Mutating a nanobody against the repressor KstR2

The target was the HTH-type transcriptional repressor KstR2 from Pirellulaceae: MAPTPPSQSPETNTRILDAVMQLILQGGLPAVTLSAVCRQAGISKGGLMHHFPSKESLVEAFLQRSVGDYLGAVEEVAERHEEGTGQRAKAILELFLGQSETGDCDDCAAVMVALLQGGGDEASVDEVTQTLFQWMRGDGLSAELAELIVVTLDGIWLQSLIATADTIAARKQRIQNKLNQFIDREFSMNHRRTPSSKGQV

The starting nanobody, numbered sequentially along its chain, was: QVQLVESGGGLVQAGGSLRLSCVVSGSTFDTIYNGWYRQAPGKQRELVAAIVGDSYTFYVDSVKGRFTISKDNAKKTVYLQMNSLKPEDTADYFCNLVYYSGDSGNVWGQGTQVTVSS

Computed backbone of the complex, before any changes:
Amino acid sequence: MAPTPPSQSPETNTRILDAVMQLILQGGLPAVTLSAVCRQAGISKGGLMHHFPSKESLVEAFLQRSVGDYLGAVEEVAERHEEGTGQRAKAILELFLGQSETGDCDDCAAVMVALLQGGGDEASVDEVTQTLFQWMRGDGLSAELAELIVVTLDGIWLQSLIATADTIAARKQRIQNKLNQFIDREFSMNHRRTPSSKGQV
Amino acid sequence: QVQLVESGGGLVQAGGSLRLSCVVSGSTFDTIYNGWYRQAPGKQRELVAAIVGDSYTFYVDSVKGRFTISKDNAKKTVYLQMNSLKPEDTADYFCNLVYYSGDSGNVWGQGTQVTVSS
Repeated sequence: MAPTPPSQSPETNTRILDAVMQLILQGGLPAVTLSAVCRQAGISKGGLMHHFPSKESLVEAFLQRSVGDYLGAVEEVAERHEEGTGQRAKAILELFLGQSETGDCDDCAAVMVALLQGGGDEASVDEVTQTLFQWMRGDGLSAELAELIVVTLDGIWLQSLIATADTIAARKQRIQNKLNQFIDREFSMNHRRTPSSKGQV
Repeated sequence: QVQLVESGGGLVQAGGSLRLSCVVSGSTFDTIYNGWYRQAPGKQRELVAAIVGDSYTFYVDSVKGRFTISKDNAKKTVYLQMNSLKPEDTADYFCNLVYYSGDSGNVWGQGTQVTVSS
């Protein structure tokens, strides 16, 4: 197959990072080599090296895309809810626990495998987790429920590697329903707990 | 106490450029999320661009290739470089920061107005 000329198009970068994802899913982080990415994405080595001179840069760019797309999606979904309803918590649950079409968790699985095999920086995962926590806190969710949500997402993420798809889907549905109930209760109780300044001292 | 001050807004012709700055004071600049948001009159606030830590960036589709978010840790500043501005970019622009803290790690600025005339 003749090599493709170097390109800087956004479509080319998408093909490169999708190839990184697929290689991780197929053979873990060791499968990600410059040559394998070129074959998988259908591009020349010169074209790849122009943007991504190393395996480390490829993996970091894949992680960056995955993190950025997830956080952006949370904000977009949250914009569809009214402020003061726990909107970011609801968005996080919808995106992570909601029903999905085939293959929509491939980024999640590839990210988990890459991190478990020493790709990327563990501090980046902690930064995402803390961002989600602080967003939920900023919307008025209690620290206890925000922490419960974060830990629950981590647990489901790990279980997705070992449980059957049907088992995980049913588990996600039950947990989403219950956590949404807790969110709604907190915001109903918060309205009732907001004391009038007119109360007798 | 952490405080944010946005600046750099103003009136600009379509096709022009502006650079917004969000200067952080009062505490360390060890932020984990830095976002620029905008709110046009009568519309809900929307994310425009974000950087997570030092390396992860996100842009909404309407600004990709035109806007660049960056931060300078030494100056405790987050920037939004806005190029090829369009009338639909007219809005109040707000800076949001998240940093490690107990209950108070999510802070907003008061905003800076951007008006793009046709």

All structures and effects on binding described here were computed from predicted models of the interface, and none was measured.

The first mutant changed the nanobody's threonine 57 to glutamine and glycine 105 to threonine, and its predicted binding ended up far worse than that of the parent, the starting design. Thr57 in CDR2 had hydrogen-bonded to the target's Gln64, and the backbone of Gly105 in CDR3 to the target's Gln134. The mutant could not be placed reliably on the target, and either mutation could have been responsible.

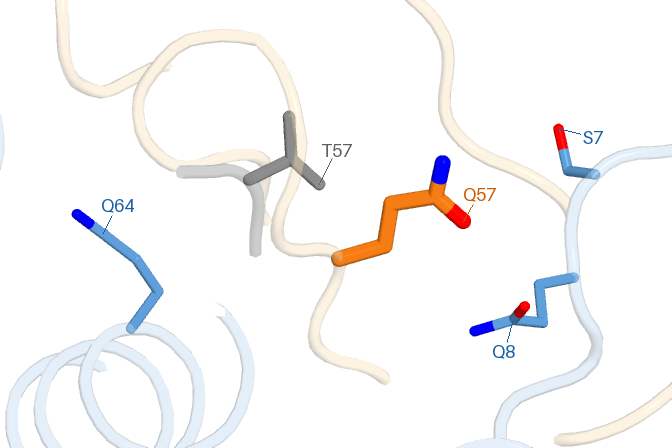
Threonine 57 to glutamine near the target's Gln64, with the old side chain in gray, the new one in orange and target residues in blue. In every panel, a dashed line is a polar contact in that particular model; the text follows the consensus of the predictions, so the two can differ.

Under isoleucine 32 to threonine and asparagine 106 to phenylalanine, the predicted affinity fell. Ile32 in CDR1 had rested against the target's Glu127 and Gln130, while Asn106 in CDR3 had hydrogen-bonded to the backbone of Gln134. Threonine offers less nonpolar surface and phenylalanine cannot make that bond, but the mutant's position was too uncertain to tell which mattered.

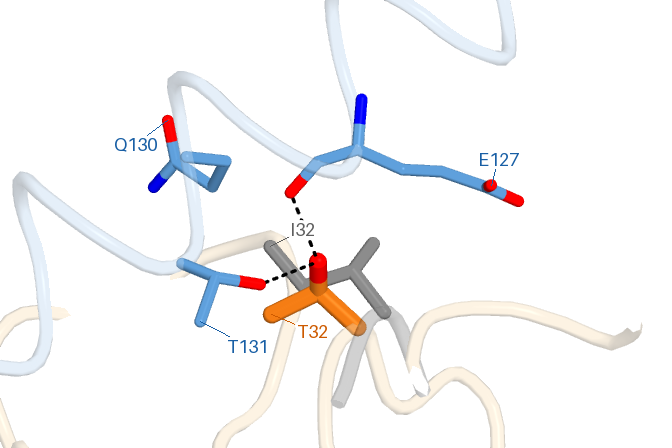
Isoleucine 32 to threonine, with the target's Glu127, Gln130 and Thr131.

In the mutant carrying serine 55 to lysine and aspartate 103 to leucine, modelled binding was much weaker than in the parent. The backbone of Ser55 in CDR2 had bonded to the target's Gln64, and Asp103 in CDR3 had formed a salt bridge with its Arg137. No dependable complex emerged. Leucine cannot pair with arginine, a plausible cost, though the long, charged lysine may also have interfered.

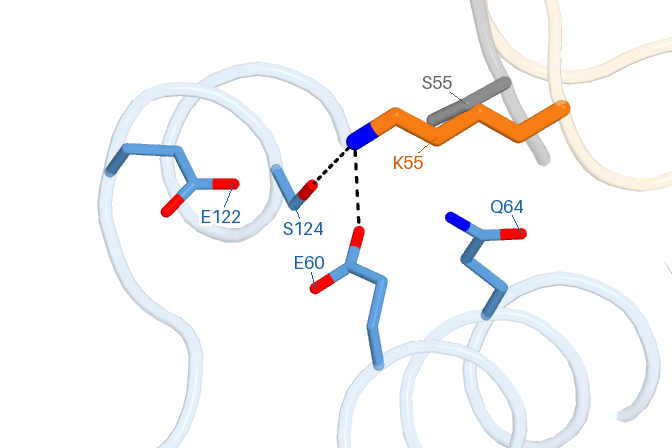
Serine 55 to lysine, with the target's Glu60, Gln64, Glu122 and Ser124.

According to the prediction, threonine 57 to leucine with aspartate 103 to phenylalanine bound far worse than the parent. These hydrophobic side chains could supply neither the hydrogen bond to the target's Gln64 nor the salt bridge to its Arg137, and the model found no convincing arrangement. Both positions had now been changed twice at a loss, though never alone.

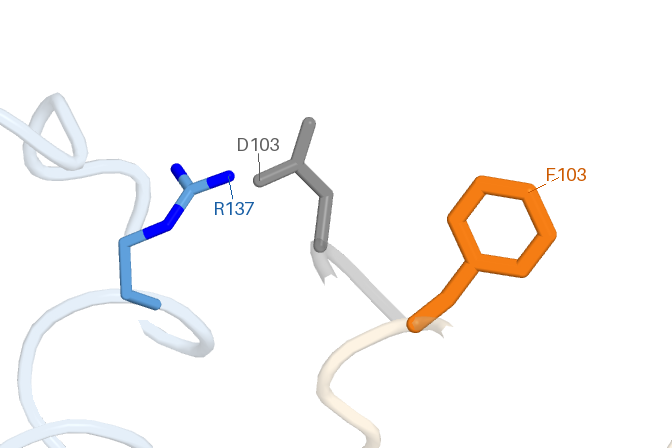
Aspartate 103 to phenylalanine beside the target's Arg137.

With serine 55 to tyrosine and valine 98 to tyrosine, computed binding came out much weaker. Ser55 had lain at the target's Gln64, and Val98 in CDR3 against its Gln134. Large rings in place of two small side chains may have crowded the interface, but there was no trustworthy model in which to check.

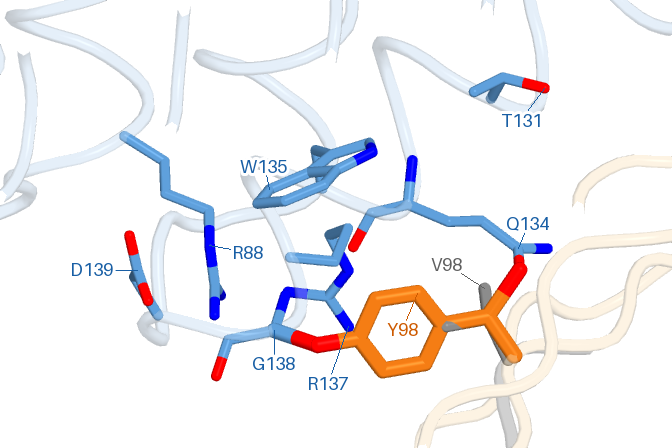
Valine 98 to tyrosine, with target residues including Thr131, Gln134, Trp135 and Arg137.

Changing tyrosine 99 to asparagine was expected to make the nanobody bind worse. Tyr99 in CDR3 had only grazed the target's Gln134, so its contacts did not explain why the mutant lacked a well-defined binding position. Perhaps the ring supported the loop itself.

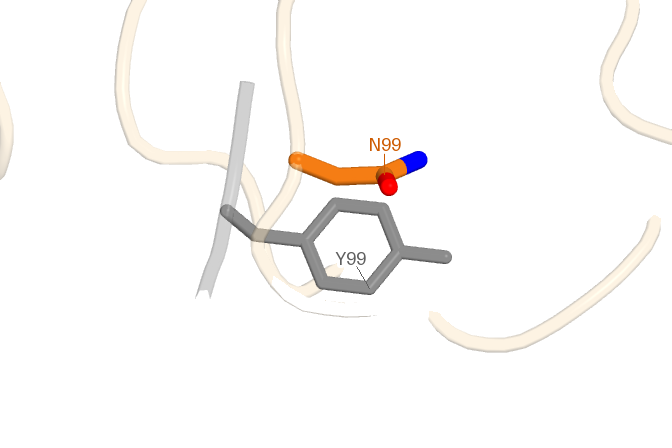
Tyrosine 99 to asparagine, with no target residue near enough to be drawn.

As for phenylalanine 58 to tyrosine with glycine 102 to serine, the nanobody ended up with better predicted binding, and this mutant became the parent. Phe58 in CDR2 had lain over the target's Gly68 and Gly72, where the absence of side chains lets a ring approach the helix closely. Tyr58 kept the contact with Gly72. In CDR3, Gly102 had made a backbone hydrogen bond to the target's Gln134, whereas Ser102 made no consistent contact. These contacts did not account for the gain, and neither mutation could be credited alone.

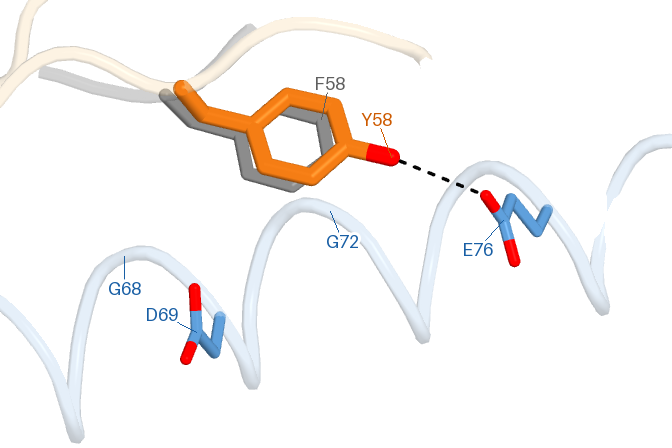
Phenylalanine 58 to tyrosine, with the target's Gly68, Asp69, Gly72 and Glu76.

Under valine 52 to threonine and tyrosine 56 to aspartate, the modelled affinity dropped sharply. In the parent's CDR2, Val52 had packed against the target's Leu71 and Tyr56 against its Gln64. Both mutations exchanged nonpolar surface for polar groups, which may have undermined that packing, and the mutant could not be positioned with confidence.

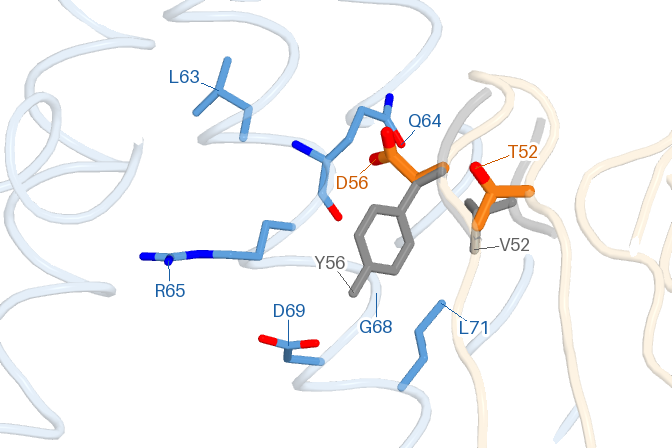
Tyrosine 56 to aspartate and valine 52 to threonine, laid onto the parent's pose, with target residues including Gln64, Asp69 and Leu71.

In the mutant pairing tyrosine 56 to aspartate with tyrosine 99 to tryptophan, predicted binding was far weaker than in the parent. Tyr99 had merely brushed the target's Gln130 and Gln134, while Tyr56 had leaned on Gln64. Again the complex was poorly defined. Suspicion fell on the shared aspartate, which removed a ring and brought negative charge toward the target's Asp69, although it was never tested alone.

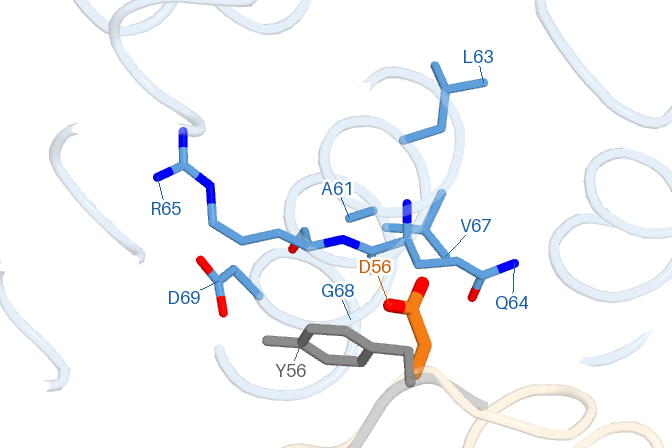
Tyrosine 56 to aspartate, laid onto the parent's pose, with target residues including Gln64, Arg65, Gly68 and Asp69.

The prediction had isoleucine 32 to asparagine binding far worse than the parent. Ile32 had packed against the target's Glu127 and Gln130, and with asparagine no reliable placement was found. Both target residues have polar tips but also methylene groups that a hydrocarbon side chain can cover. Together with the earlier threonine mutant, this suggested that position 32 needed to be nonpolar.

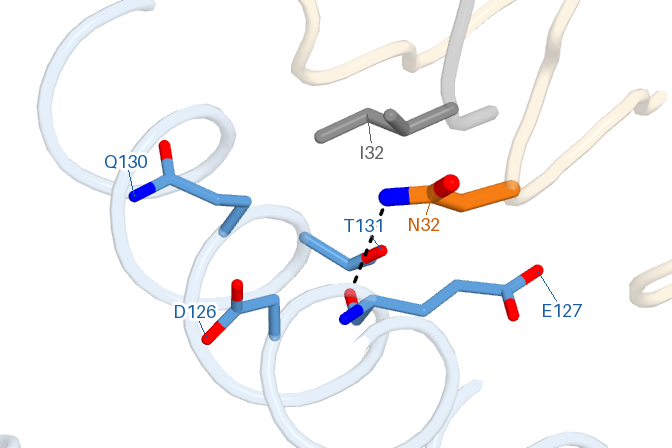
Isoleucine 32 to asparagine, with the target's Asp126, Glu127, Gln130 and Thr131.

With tyrosine 33 to tryptophan, computed binding came out stronger, and the mutant became the parent. Tyr33 in CDR1 had touched the target's Thr131 and Trp135. Trp33 kept both and also reached Leu71 and Glu75, so the larger indole probably helped by spanning two target helices. Elsewhere, the nanobody's Ile32 gained contact with Thr131 and its framework Val60 with Glu76. Framework Glu46 came close to the target's Glu79, a pairing of like charges that was apparently tolerated.

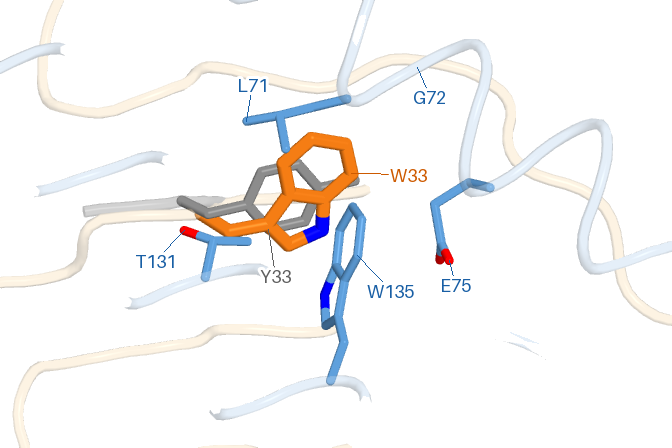
Tyrosine 33 to tryptophan, with the target's Leu71, Gly72, Glu75, Thr131 and Trp135.

Changing tryptophan 33 to glutamate and glycine 53 to tryptophan was expected to leave the nanobody binding far worse. Glutamate replaced the ring that had covered the target's Leu71, Glu75, Thr131 and Trp135, putting a negative charge at a largely nonpolar patch with an acidic edge. Gly53 in CDR2 had scarcely touched the target's Glu127 and may have had no room for an indole. The model settled on no credible complex, and the two effects could not be separated.

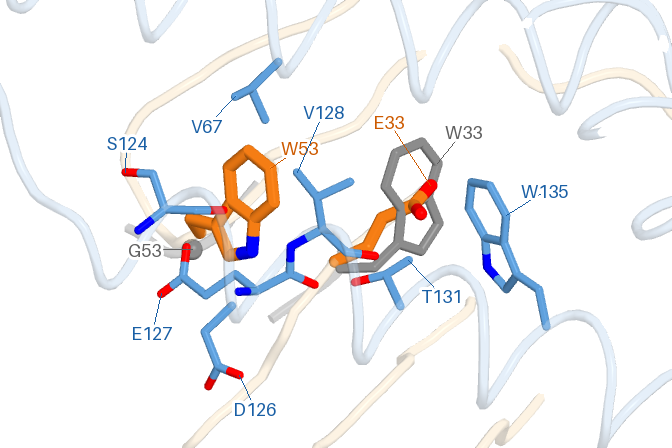
Tryptophan 33 to glutamate and glycine 53 to tryptophan, laid onto the parent's pose, with target residues including Glu127, Val128, Thr131 and Trp135.

As for glycine 105 to leucine, predicted binding ended up far worse. The backbone hydrogen bond from Gly105 to the target's Gln134 disappeared, Leu105 made no lasting contact, and the nanobody's Tyr100 lost its packing on Gln130. Glycine allows close approaches and backbone angles that other residues resist, so a side chain here probably distorted CDR3. That would also fit the earlier threonine mutant.

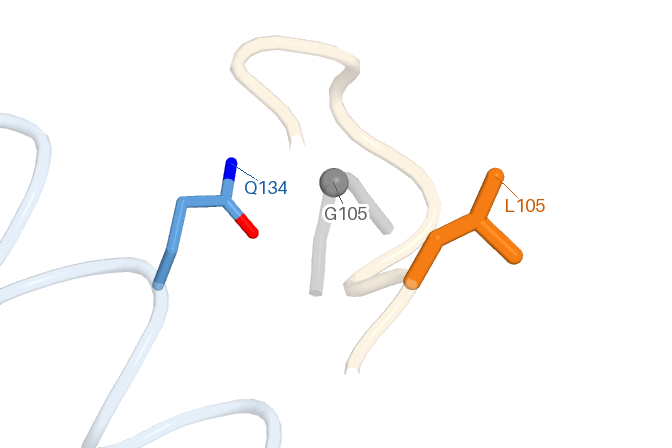
Glycine 105 to leucine beside the target's Gln134.

Under serine 101 to glutamine, the computed affinity fell steeply. The backbone of Ser101 in CDR3 had bonded to the target's Gln134, but Gln101 had no stable contact. The bonds from the nanobody's Gly105 and Asn106 to Gln134 went too. The small serine seemed to support a loop shape on which all of these depended.

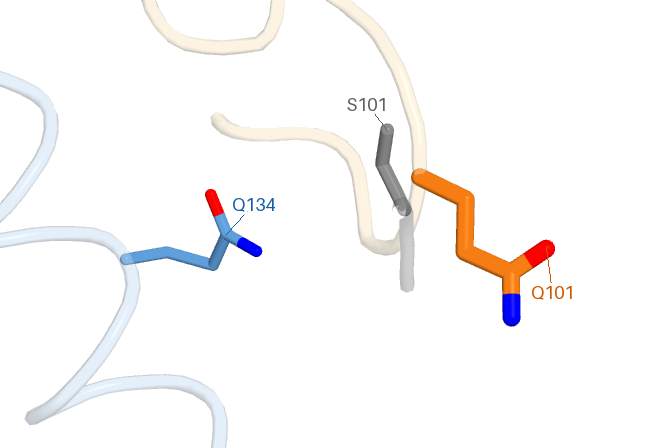
Serine 101 to glutamine beside the target's Gln134.

In the mutant with isoleucine 32 to leucine and asparagine 106 to isoleucine, modelled binding was stronger than in the parent, which it replaced. Ile32 had touched the target's Glu127, Gln130 and Thr131. Leu32 kept Glu127 and exchanged the others for the hydrophobic Leu71 and Val128. Ile106 gave up asparagine's hydrogen bond to the Gln134 backbone and packed against the target's Trp135. The nanobody's Trp33 also gained contact with Gly72 and its Tyr58 with Glu76, while its Asp30 drew near the like-charged Glu127. Better hydrophobic matching was a likely explanation, but the credit belonged to the pair.

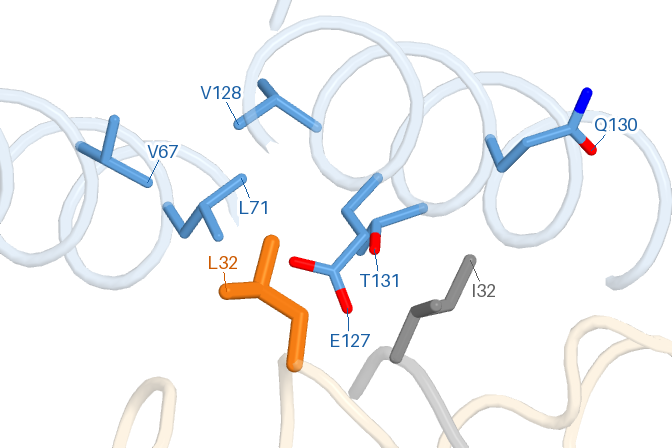
Isoleucine 32 to leucine, with target residues including Leu71, Glu127 and Val128.

According to the prediction, tyrosine 58 to glycine with valine 98 to tyrosine bound much worse than the parent. By then Tyr58 lay across the target's Asp69, Gly72 and Glu76 and hydrogen-bonded to Glu76, none of which a glycine could reproduce with no side chain. Val98 sat among the target's Thr131, Gln134 and Trp135, where tyrosine may have been too large, as in the earlier mutant. The placement of the nanobody was too doubtful to apportion the loss.

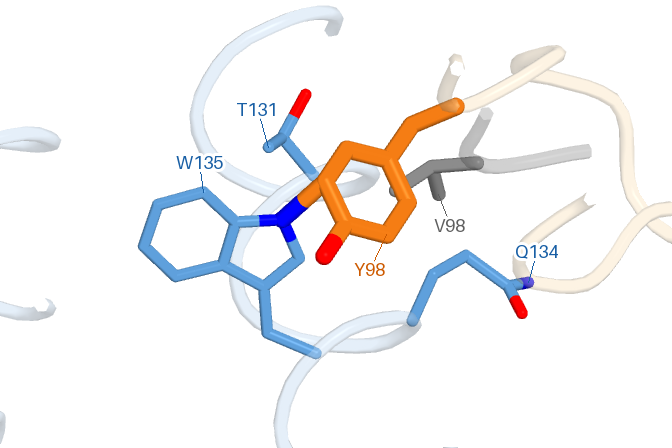
Valine 98 to tyrosine, with the target's Thr131, Gln134 and Trp135.

With valine 52 to serine and tyrosine 100 to histidine, predicted binding came out far weaker. Val52 had packed on the target's Gly68, while Ser52 only skimmed Val67, Gly68 and Leu71. Tyr100 had lain against the target's Glu127 and Gln130 and hydrogen-bonded to Thr131, but the shorter histidine kept only Gln130. The nanobody's Leu32 also slipped from Leu71 and Val128 onto Gln130. Asp30 moved away from the like-charged Glu127, but that apparently did not make up for the lost packing.

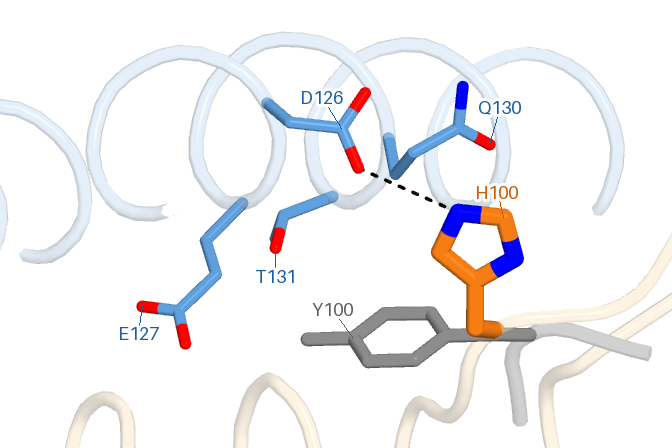
Tyrosine 100 to histidine, with the target's Asp126, Glu127, Gln130 and Thr131.

The best design therefore carried Leu32, Trp33, Tyr58, Ser102 and Ile106. It had a confidently modelled interface and was predicted to bind far better than the starting nanobody. Its sequence was: QVQLVESGGGLVQAGGSLRLSCVVSGSTFDTLWNGWYRQAPGKQRELVAAIVGDSYTYYVDSVKGRFTISKDNAKKTVYLQMNSLKPEDTADYFCNLVYYSSDSGIVWGQGTQVTVSS

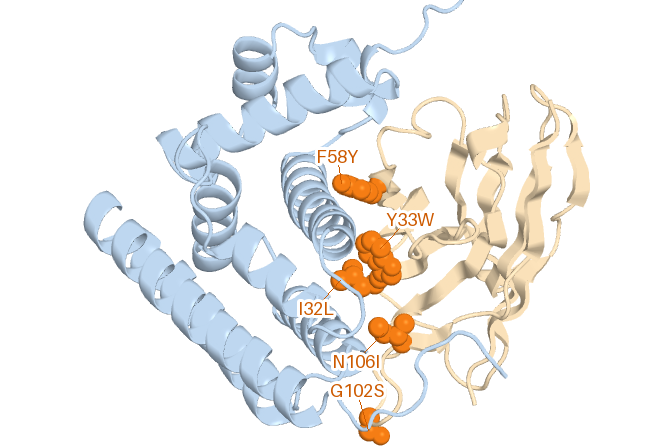
The final complex, with the target in pale blue, the nanobody in pale orange and the side chains that differ from the start as orange spheres.

The predictions favored a binder that covered the nonpolar surface between the target's helices, around Leu71, Val128 and Trp135. The clearest single gain came from a large aromatic, tryptophan, at nanobody position 33. Aliphatic side chains suited positions 32 and 106, and compact valines were retained at 52 and 98. Tyrosines served the polar margins by combining packing with hydrogen bonds, Tyr56 to the target's Asp69, Tyr58 to Glu76, Tyr100 to Thr131 and framework Tyr37 to Glu75. Framework Gln44 and Leu47 added hydrogen bonds around the target's Glu79.

The predictions also favored keeping Ser101 small, Gly105 free to bond to the target's Gln134, and Tyr99 in place despite its slight contact. They argued against polar residues at 32 and, less directly because these came in pairs, against polar residues at 52, acidic ones at 33 or 56, tyrosine at 98, and removing the rings at 58 or 100. Ser55, Thr57 and Asp103 made no steady contact in the final model, but every mutant that changed them had been predicted to bind far worse.